# Antibody substitutions at a helical site on SwrAA

A lysine on a helix of SwrAA, the Bacillus swarming motility protein, sat among acidic and aromatic side chains of the starting antibody Fv. All structures and binding effects here were computed, and would need confirming by experiment.

Target sequence (possibly a single domain): MGKKSSTIRKKIFEQLFQEMKKRDNSLHLSNVRVYKGVQFFCIYLANYTEIKHIDEICKIVIEDFFQYLLNNQKQNGMSLSDMKKTISAIQEITNVSSCEHLFDFSLSNLSLWAKLK

Starting Fv: VH: DVQLQESGPSLVKPSQTLSLTCSVTGDSITSDWWSWIRKFPGNRLEYMGYVSNSGGTYYNPSLKSRISITRDTSKNQYYLDLNSVTTEDTATYYCANFELQYWGQGTLVTVSA VL: DIVLTQSPATLSVTPGNSVSLSCRASQSILFLLHWYQQKSHESPRLLIKFADELMSGIPSRFSGSGSGTDFTLSINSVETEDFGMYFCQQSFDLPFTFGGGTKLEIK

Structure prediction before any mutation:
Amino acid sequence: MGKKSSTIRKKIFEQLFQEMKKRDNSLHLSNVRVYKGVQFFCIYLANYTEIKHIDEICKIVIEDFFQYLLNNQKQNGMSLSDMKKTISAIQEITNVSSCEHLFDFSLSNLSLWAKLK
Amino acid sequence: DVQLQESGPSLVKPSQTLSLTCSVTGDSITSDWWSWIRKFPGNRLEYMGYVSNSGGTYYNPSLKSRISITRDTSKNQYYLDLNSVTTEDTATYYCANFELQYWGQGTLVTVSA
Amino acid sequence: DIVLTQSPATLSVTPGNSVSLSCRASQSILFLLHWYQQKSHESPRLLIKFADELMSGIPSRFSGSGSGTDFTLSINSVETEDFGMYFCQQSFDLPFTFGGGTKLEIK
Repeated sequence: MGKKSSTIRKKIFEQLFQEMKKRDNSLHLSNVRVYKGVQFFCIYLANYTEIKHIDEICKIVIEDFFQYLLNNQKQNGMSLSDMKKTISAIQEITNVSSCEHLFDFSLSNLSLWAKLK
Repeated sequence: DVQLQESGPSLVKPSQTLSLTCSVTGDSITSDWWSWIRKFPGNRLEYMGYVSNSGGTYYNPSLKSRISITRDTSKNQYYLDLNSVTTEDTATYYCANFELQYWGQGTLVTVSA
Repeated sequence: DIVLTQSPATLSVTPGNSVSLSCRASQSILFLLHWYQQKSHESPRLLIKFADELMSGIPSRFSGSGSGTDFTLSINSVETEDFGMYFCQQSFDLPFTFGGGTKLEIK
């Protein structure tokens, strides 16, 4: 399964993070916790998806990433609050318009949190 | 190619404000994020902070109450102000892009009575 | 802040021999570790980004390895222009931090 080399994954990570950085008009990445979370997102995309540009990101990818953070919470050291801020920042920066599914975080929280109890 | 150059006074008295300019050529400062770093005697490097492409800032908490980073996009310059300096602020000051790939030549600032 | 511990502090070597420089992080920083060379009266020069990606224009005798907490810069067949200071730097978390450096000097 590891068809992408480590070098290719790092190149993809760098490209994705540069695109996020250039589109961060609301200064989300000035928040240290969001900065770390967005780095995790770009690493996640490079490692586990075929996405190479942020215009390819849709709501399903962001939902899968949120679940990934929850499943790895002990390792990533992020509070739930930091995860929510990170997801909100990702949705704003990527402007998930290419997939036409805006992630309604409040509605997803209700149904998702009911399942995670 | 992007080039950066620091300028400013080489001697500052204690309690004054250390003020430096970074002149950027080869690219617009609105196309990247820009950093200040300093190197103390004894080879210890400290990241001081950045200004983003949209003018937002980050400051190392160790300097938060004393540091200000600003920019003038019409001059393609960004600036460091460090208030209330002491002799412990004596260092070589560098400007660099956010990824710390492109560096200025550095300017030694001595804080002495 | 993430602490980067470099060892040894000084490394004396005869040109033509190979060396390895160590950088250890106080917590996992994934691959977000970068290596710099700084010669006297010069600014730092980025050699390797992301643990093992050699920058354009850097001689192939330089290489990097590691991930997580333990990282190595290797110089195969040291040349006289390689003497100077070497620093590691992490970009995993803000503020960025640097190691204390390794001085590479002629034996």

Numbering is sequential along each chain. Antibody residues are marked heavy or light, and all others belong to the target.

That lysine, Lys21, formed salt bridges with heavy Asp32 and Glu99 and lay against heavy Trp33 and Phe98. Light CDR1 and CDR2 covered the area around Lys10, Phe13 and Glu14, while light CDR3 met the helix running from Val32 to Phe40. Each candidate was built from and compared with the parent sequence, the best design up to that point.

## Light p.Phe31Leu, p.Phe50Met and p.Phe92Gly

With light p.Phe31Leu, p.Phe50Met and p.Phe92Gly applied, predicted binding was greatly reduced, and the parent sequence stayed. In CDR1, light Leu31 kept Lys10 but lost Phe13 and Ile43. In CDR2, light Met50 no longer packed against Glu14. In CDR3, light Gly92 gave up the packing on Lys36 and Phe40. The combined loss of nonpolar surface probably explained the drop.

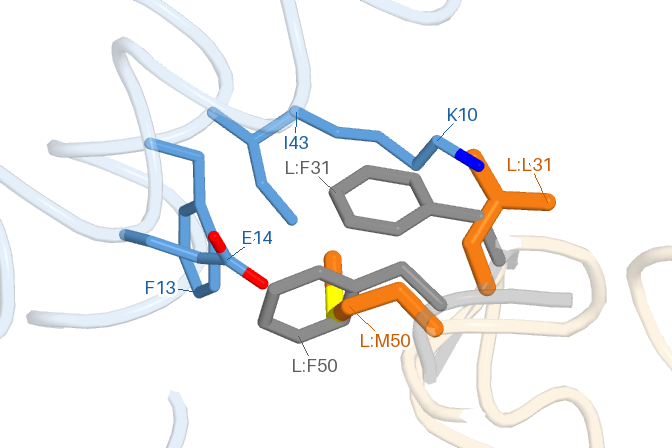
Light p.Phe50Met and p.Phe31Leu with target Lys10, Phe13, Glu14 and Ile43, with old side chains in gray, new ones in orange and target residues in blue. Each close-up shows one of several predicted models, with close polar atoms joined by dashes; a bond that most other predictions lack is treated as absent in the text.

## Light p.Phe92Leu

Light p.Phe92Leu, within CDR3, was predicted to favor binding, and this candidate became the parent sequence. The leucine lost the contact with Phe40 but still lay against Lys36 and kept the backbone hydrogen bond to Gln39. Light Ser91 switched its backbone hydrogen bond from Tyr35 to Gln39. A smaller hydrophobic side chain may have let the loop settle better against the helix.

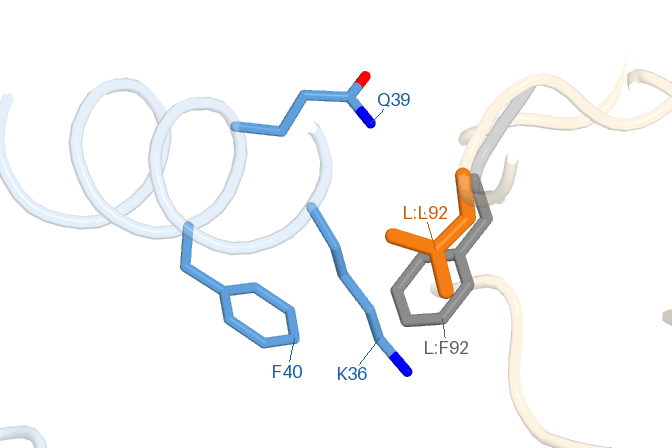
Light p.Phe92Leu with target Lys36, Gln39 and Phe40.

## Heavy p.Tyr50Glu and p.Tyr58Val, light p.Leu92Val

The variant with heavy p.Tyr50Glu, heavy p.Tyr58Val and light p.Leu92Val was expected to bind less well, and was set aside. In heavy CDR2, Tyr50 had hydrogen-bonded to the Leu29 backbone, whereas the glutamate found no lasting partner. Heavy Val58 touched Ser30 in place of Val32, and the shorter light Val92 lost its packing on Lys36. Any of these could have contributed.

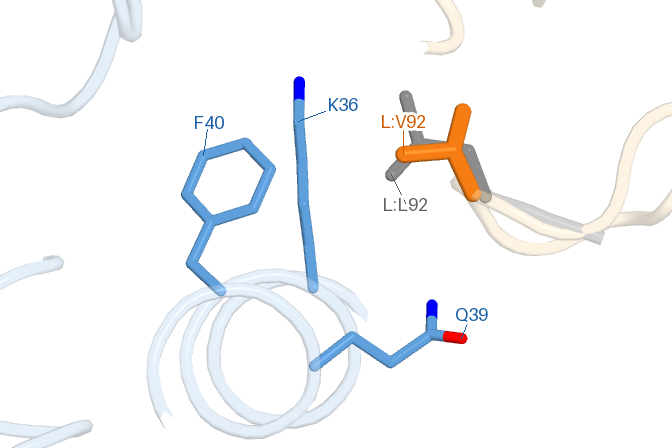
Light p.Leu92Val with target Lys36, Gln39 and Phe40.

## Light p.Asp52Arg, p.Asp93Ile and p.Phe96Val

With light p.Asp52Arg, p.Asp93Ile and p.Phe96Val in place, modelled binding was maintained, and the parent sequence was kept. The CDR2 charge reversal removed a salt bridge to Lys10, and in CDR3 light Val96 lost contact with Tyr35. However, light Ile93 packed against Lys36, which the aspartate had only grazed, and light Glu53 gained a hydrogen bond to Thr7. Gains and losses may have cancelled.

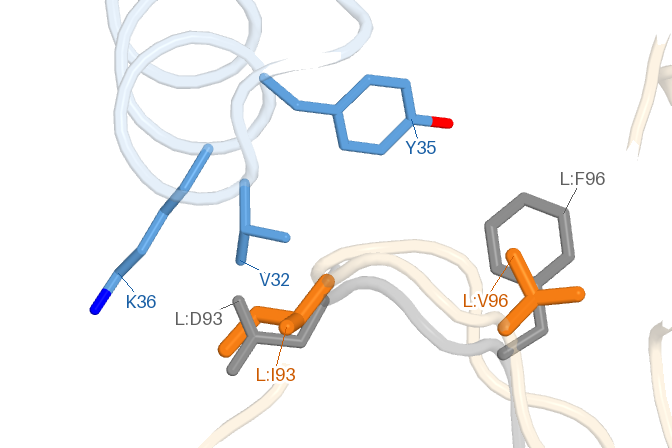
Light p.Asp93Ile and p.Phe96Val with target Val32, Tyr35 and Lys36.

## Heavy p.Ser52Asn

Heavy p.Ser52Asn, in CDR2, had a neutral influence on predicted binding and was not retained. The serine had brushed Leu27, and the asparagine only skimmed Asp24 and Leu27. A new hydrogen bond from heavy Ser54 to Asn25, in the same target loop, brought no evident benefit.

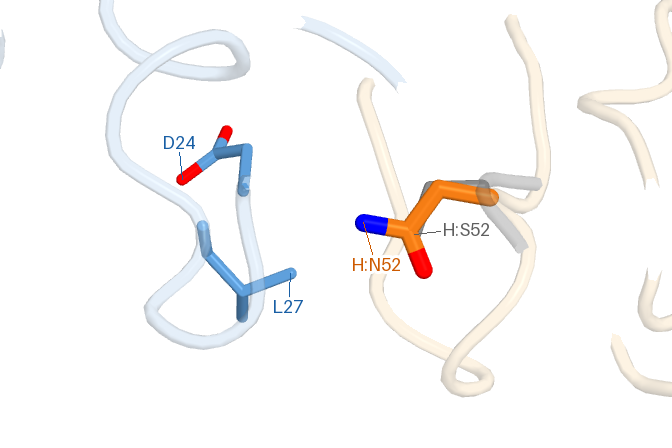
Heavy p.Ser52Asn with target Asp24 and Leu27.

## Heavy p.Ser31Tyr, p.Asp32Glu and p.Trp33Val

The CDR1 variant carrying heavy p.Ser31Tyr, p.Asp32Glu and p.Trp33Val was computed to bind far worse, and was dropped. Heavy Tyr31 stayed marginal to Lys22, and heavy Glu32 preserved the salt bridge to Lys21. Heavy Val33 still touched Lys21 but, unlike the broad tryptophan ring, did not reach Leu29. That loss was a plausible cause, though it was never tested alone.

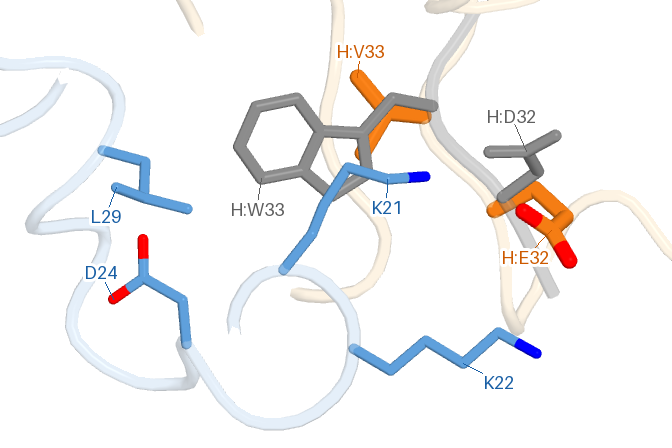
Heavy p.Trp33Val and p.Asp32Glu with target Lys21, Lys22, Asp24 and Leu29.

## Heavy p.Ser31Gly

With heavy p.Ser31Gly applied, binding was predicted to hold steady, and the parent sequence stood. Serine and glycine alike made only glancing contact with Lys22, so this CDR1 hydroxyl apparently contributed little.

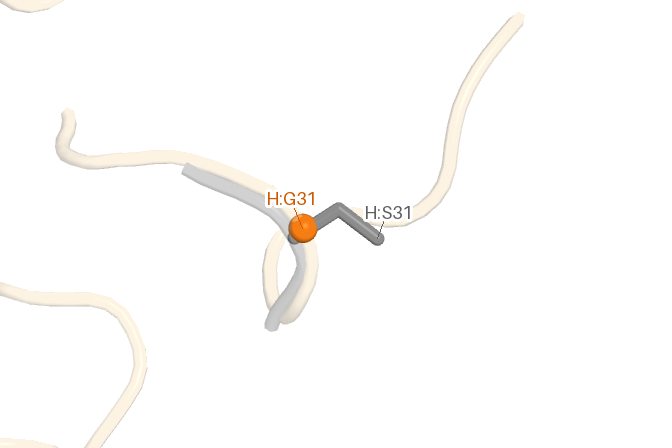
Heavy p.Ser31Gly, with no target residue near enough to be drawn.

## Light p.Asp52Ala

Light p.Asp52Ala, within CDR2, was neutral for modelled binding and was not carried forward. The alanine lost the salt bridge to Lys10, but neighboring light Glu53 formed one instead and also hydrogen-bonded to Thr7. The second acid probably compensated for the first.

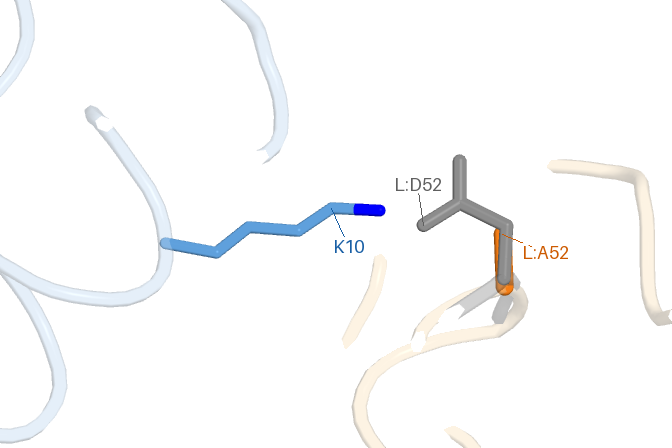
Light p.Asp52Ala with target Lys10.

## Heavy p.Asp32Pro and p.Ser54Pro, light p.Lys49Arg

The candidate combining heavy p.Asp32Pro, heavy p.Ser54Pro and light p.Lys49Arg was expected to bind more weakly, and was discarded. Light Arg49, in the framework, kept the salt bridge to Glu14, and heavy Pro54 gained packing on Leu27. Heavy Pro32, however, could not pair with the charge of Lys21, and heavy Asn53 lost its hydrogen bond to the Lys22 backbone. These polar losses, or backbone constraints from the prolines, may have been responsible.

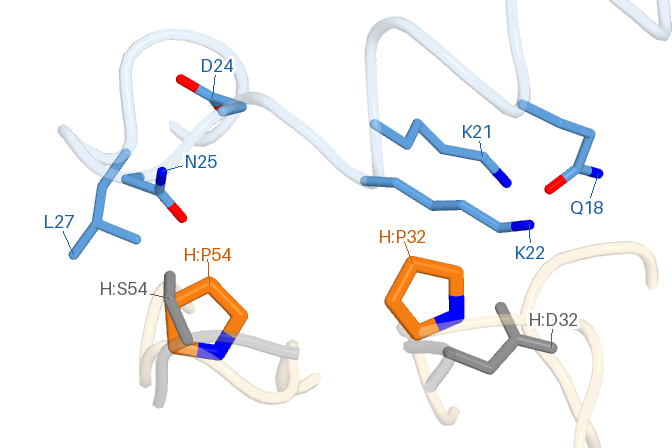
Heavy p.Ser54Pro and p.Asp32Pro with target Gln18, Lys21, Lys22, Asp24, Asn25 and Leu27.

## Heavy p.Glu99His

With heavy p.Glu99His applied, predicted binding was reduced, so the glutamate stayed. This CDR3 residue had made a salt bridge to Lys21 and a hydrogen bond to Gln18, while histidine managed only a hydrogen bond to Lys21. As the sole substitution, it gave direct support to the inference that a negative charge suited this position.

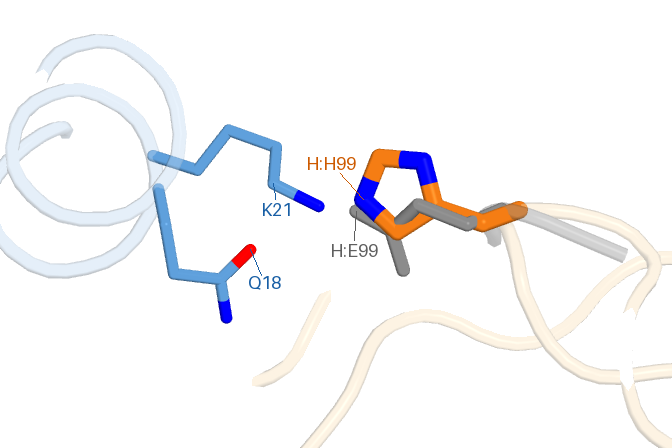
Heavy p.Glu99His with target Gln18 and Lys21.

## Heavy p.Gly56Arg, light p.Phe50Lys and p.Leu92Tyr

Together, heavy p.Gly56Arg, light p.Phe50Lys and light p.Leu92Tyr strongly disfavored predicted binding, and none was kept. The variant could not be placed reliably on the target, so its contacts were unknown. Heavy Gly56 had lain at the edge of the site, near Leu27. Light Lys50 would have replaced a well-packed ring with a positive charge beside Lys10, and light Tyr92 would have restored bulk near Lys36. Both were possible liabilities.

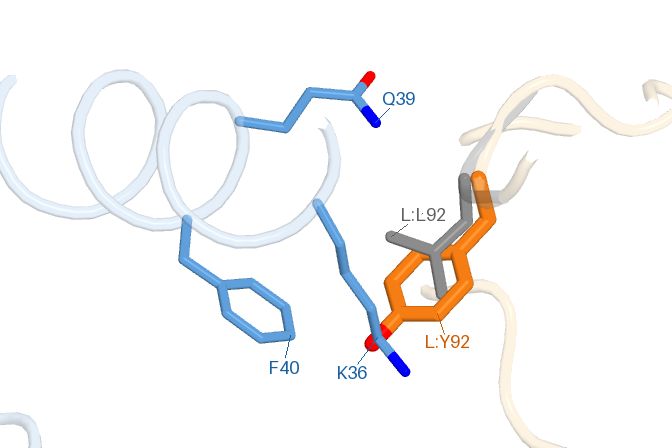
Light p.Leu92Tyr, laid onto the pose of the parent sequence, with target Lys36, Gln39 and Phe40.

## Heavy p.Ser54Leu

The heavy p.Ser54Leu variant was computed to bind about as well as the parent sequence, which remained. The CDR2 serine had lightly touched Asp24, Asn25 and Leu27. The leucine rested against Asn25, but heavy Asn53 lost its hydrogen bond to the Lys22 backbone, perhaps an even trade.

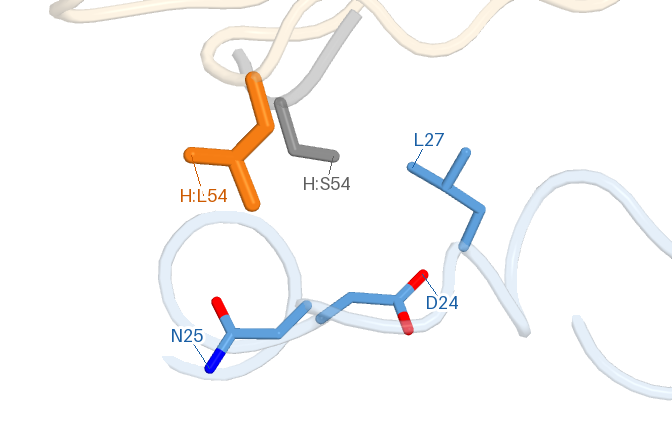
Heavy p.Ser54Leu with target Asp24, Asn25 and Leu27.

## Heavy p.Phe98Tyr, light p.Leu92Asp and p.Leu94Thr

With heavy p.Phe98Tyr, light p.Leu92Asp and light p.Leu94Thr applied, predicted binding fell sharply, and the candidate was dropped. No dependable binding arrangement emerged. In the parent sequence, these CDR3 residues had all made nonpolar contacts: heavy Phe98 with Lys21 and Tyr35, light Leu92 with Lys36, and light Leu94 with Val32 and Tyr35. Each replacement was more polar, and burying such groups may have been costly.

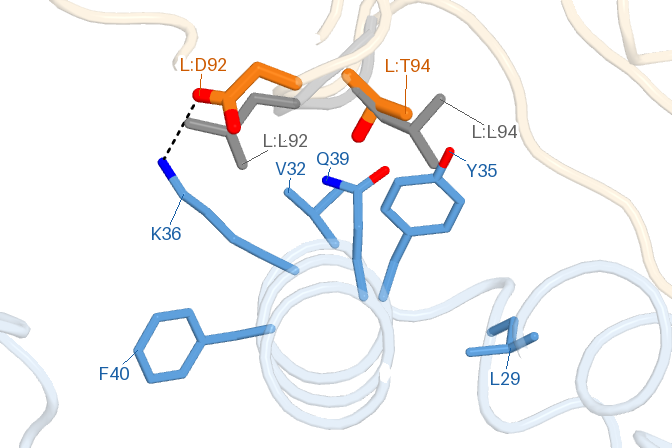
Light p.Leu92Asp and p.Leu94Thr with target Leu29, Val32, Tyr35, Lys36, Gln39 and Phe40.

## Light p.Glu53Gln, p.Asp93Ser and p.Phe96Leu

Light p.Glu53Gln, p.Asp93Ser and p.Phe96Leu jointly favored modelled binding, and all three entered the parent sequence. The contacts offered little explanation. Light Gln53 packed against Lys10 as the glutamate had, light Ser93 remained peripheral, and light Leu96 touched Tyr35 less than the phenylalanine had. Neutralizing light position 53, which lay near Glu14 in the starting design, may have eased repulsion, but no substitution could be credited individually.

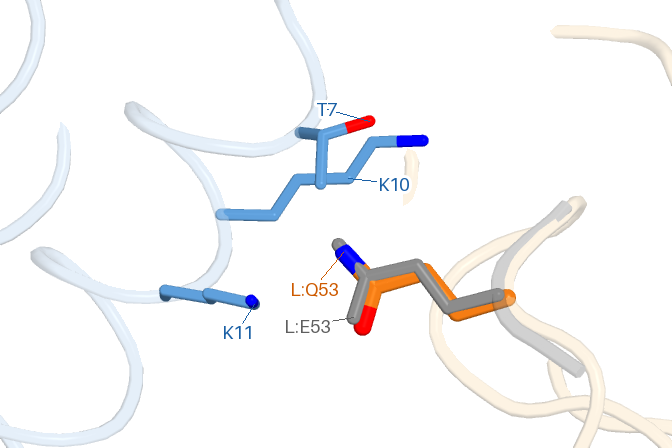
Light p.Glu53Gln with target Thr7, Lys10 and Lys11.

## Heavy p.Tyr58Gln, light p.Asp52Trp and p.Gln53Thr

The variant with heavy p.Tyr58Gln, light p.Asp52Trp and light p.Gln53Thr was expected to bind much worse, and was not adopted. Its position on the target was too uncertain to assign contacts. Heavy Tyr58 had only grazed Ser30 and Val32, whereas light Asp52 had formed a salt bridge with Lys10 and light Gln53 had packed against it. This time no neighboring acid could replace the aspartate, which may have mattered, as may the bulk of tryptophan.

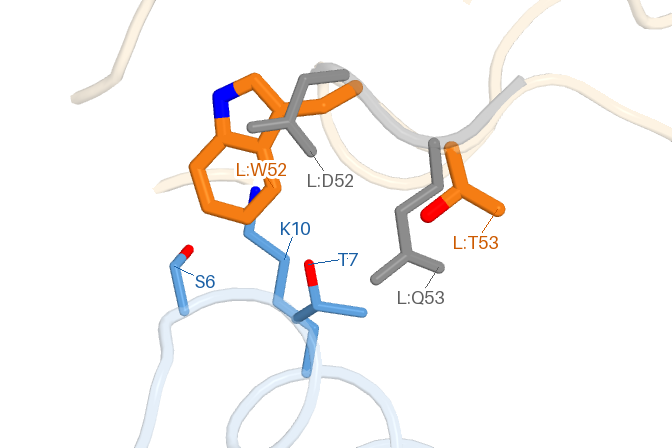
Light p.Gln53Thr and p.Asp52Trp, laid onto the pose of the parent sequence, with target Ser6, Thr7 and Lys10.

## Light p.Phe50Tyr

With light p.Phe50Tyr applied, predicted binding was maintained, and the parent sequence was unchanged. The tyrosine preserved the backbone hydrogen bond to Lys10 and the packing on Lys10, Phe13 and Glu14. It added a hydrogen bond to Glu14, which perhaps only repaid the cost of displacing water.

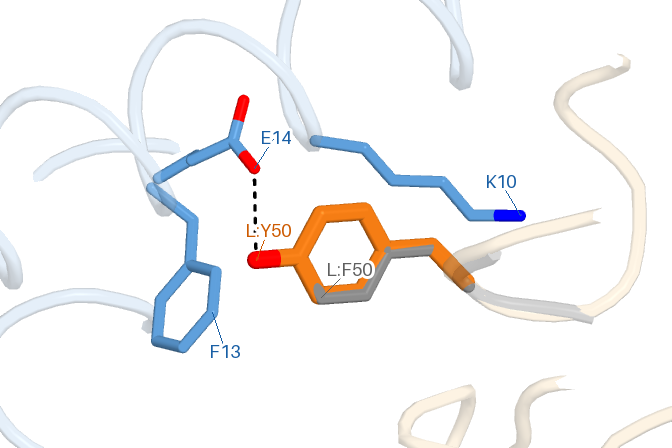
Light p.Phe50Tyr with target Lys10, Phe13 and Glu14.

## Heavy p.Gly56Phe, light p.Phe50Trp and p.Leu92Ile

In combination, heavy p.Gly56Phe, light p.Phe50Trp and light p.Leu92Ile disfavored computed binding, and were not kept. Heavy Phe56 gained packing on Asp24, Leu27 and Ser30, with new hydrogen bonds nearby, and light Ile92 kept the leucine's contacts. Light Trp50, however, lost Phe13. A poorer fit of the larger ring may have outweighed the gains, although the substitutions were not separated.

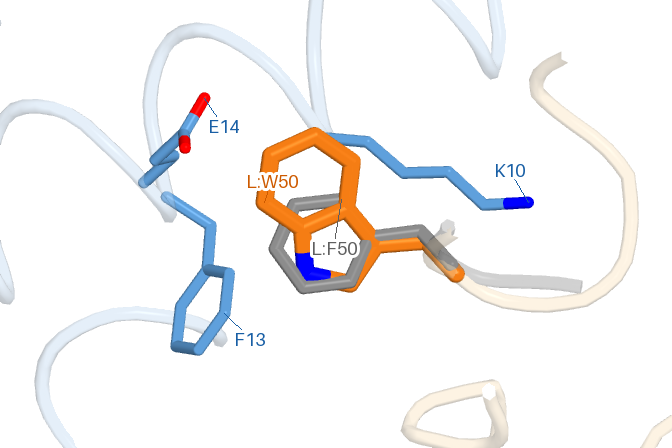
Light p.Phe50Trp with target Lys10, Phe13 and Glu14.

## Resulting design

The best design carried light p.Glu53Gln, p.Phe92Leu, p.Asp93Ser and p.Phe96Leu, with the heavy chain unchanged. It was predicted to bind far better than the starting Fv, and its interface was modelled with confidence.

Final Fv: VH: DVQLQESGPSLVKPSQTLSLTCSVTGDSITSDWWSWIRKFPGNRLEYMGYVSNSGGTYYNPSLKSRISITRDTSKNQYYLDLNSVTTEDTATYYCANFELQYWGQGTLVTVSA VL: DIVLTQSPATLSVTPGNSVSLSCRASQSILFLLHWYQQKSHESPRLLIKFADQLMSGIPSRFSGSGSGTDFTLSINSVETEDFGMYFCQQSLSLPLTFGGGTKLEIK

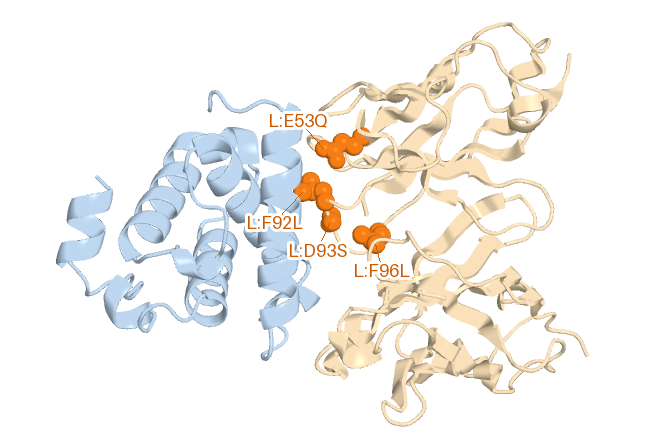
The whole final complex, with the target in pale blue, the antibody in pale orange and side chains that differ from the start as orange spheres.

## What the target favored

Around Lys21, the predictions favored acids at heavy 32 and 99, with aromatic packing from heavy Trp33 and Phe98. The evidence was most direct for heavy Glu99.

At Lys10, Phe13 and Glu14, they favored phenylalanine at light 31, phenylalanine or tyrosine at light 50, a base at light 49 and an acid within reach of Lys10. Along the helix bearing Tyr35, Lys36 and Gln39, they favored leucine over phenylalanine at light 92, with nonpolar light Leu94 alongside. Light Gln53, Ser93 and Leu96 were supported only as a set.

Single substitutions at heavy 31, 52 and 54 made little predicted difference, even when they added contacts. The predictions argued against removing an acid from Lys21 and, on evidence from combined substitutions, against losing contact with Phe13, shrinking heavy Trp33 or making the nonpolar CDR3 contacts polar.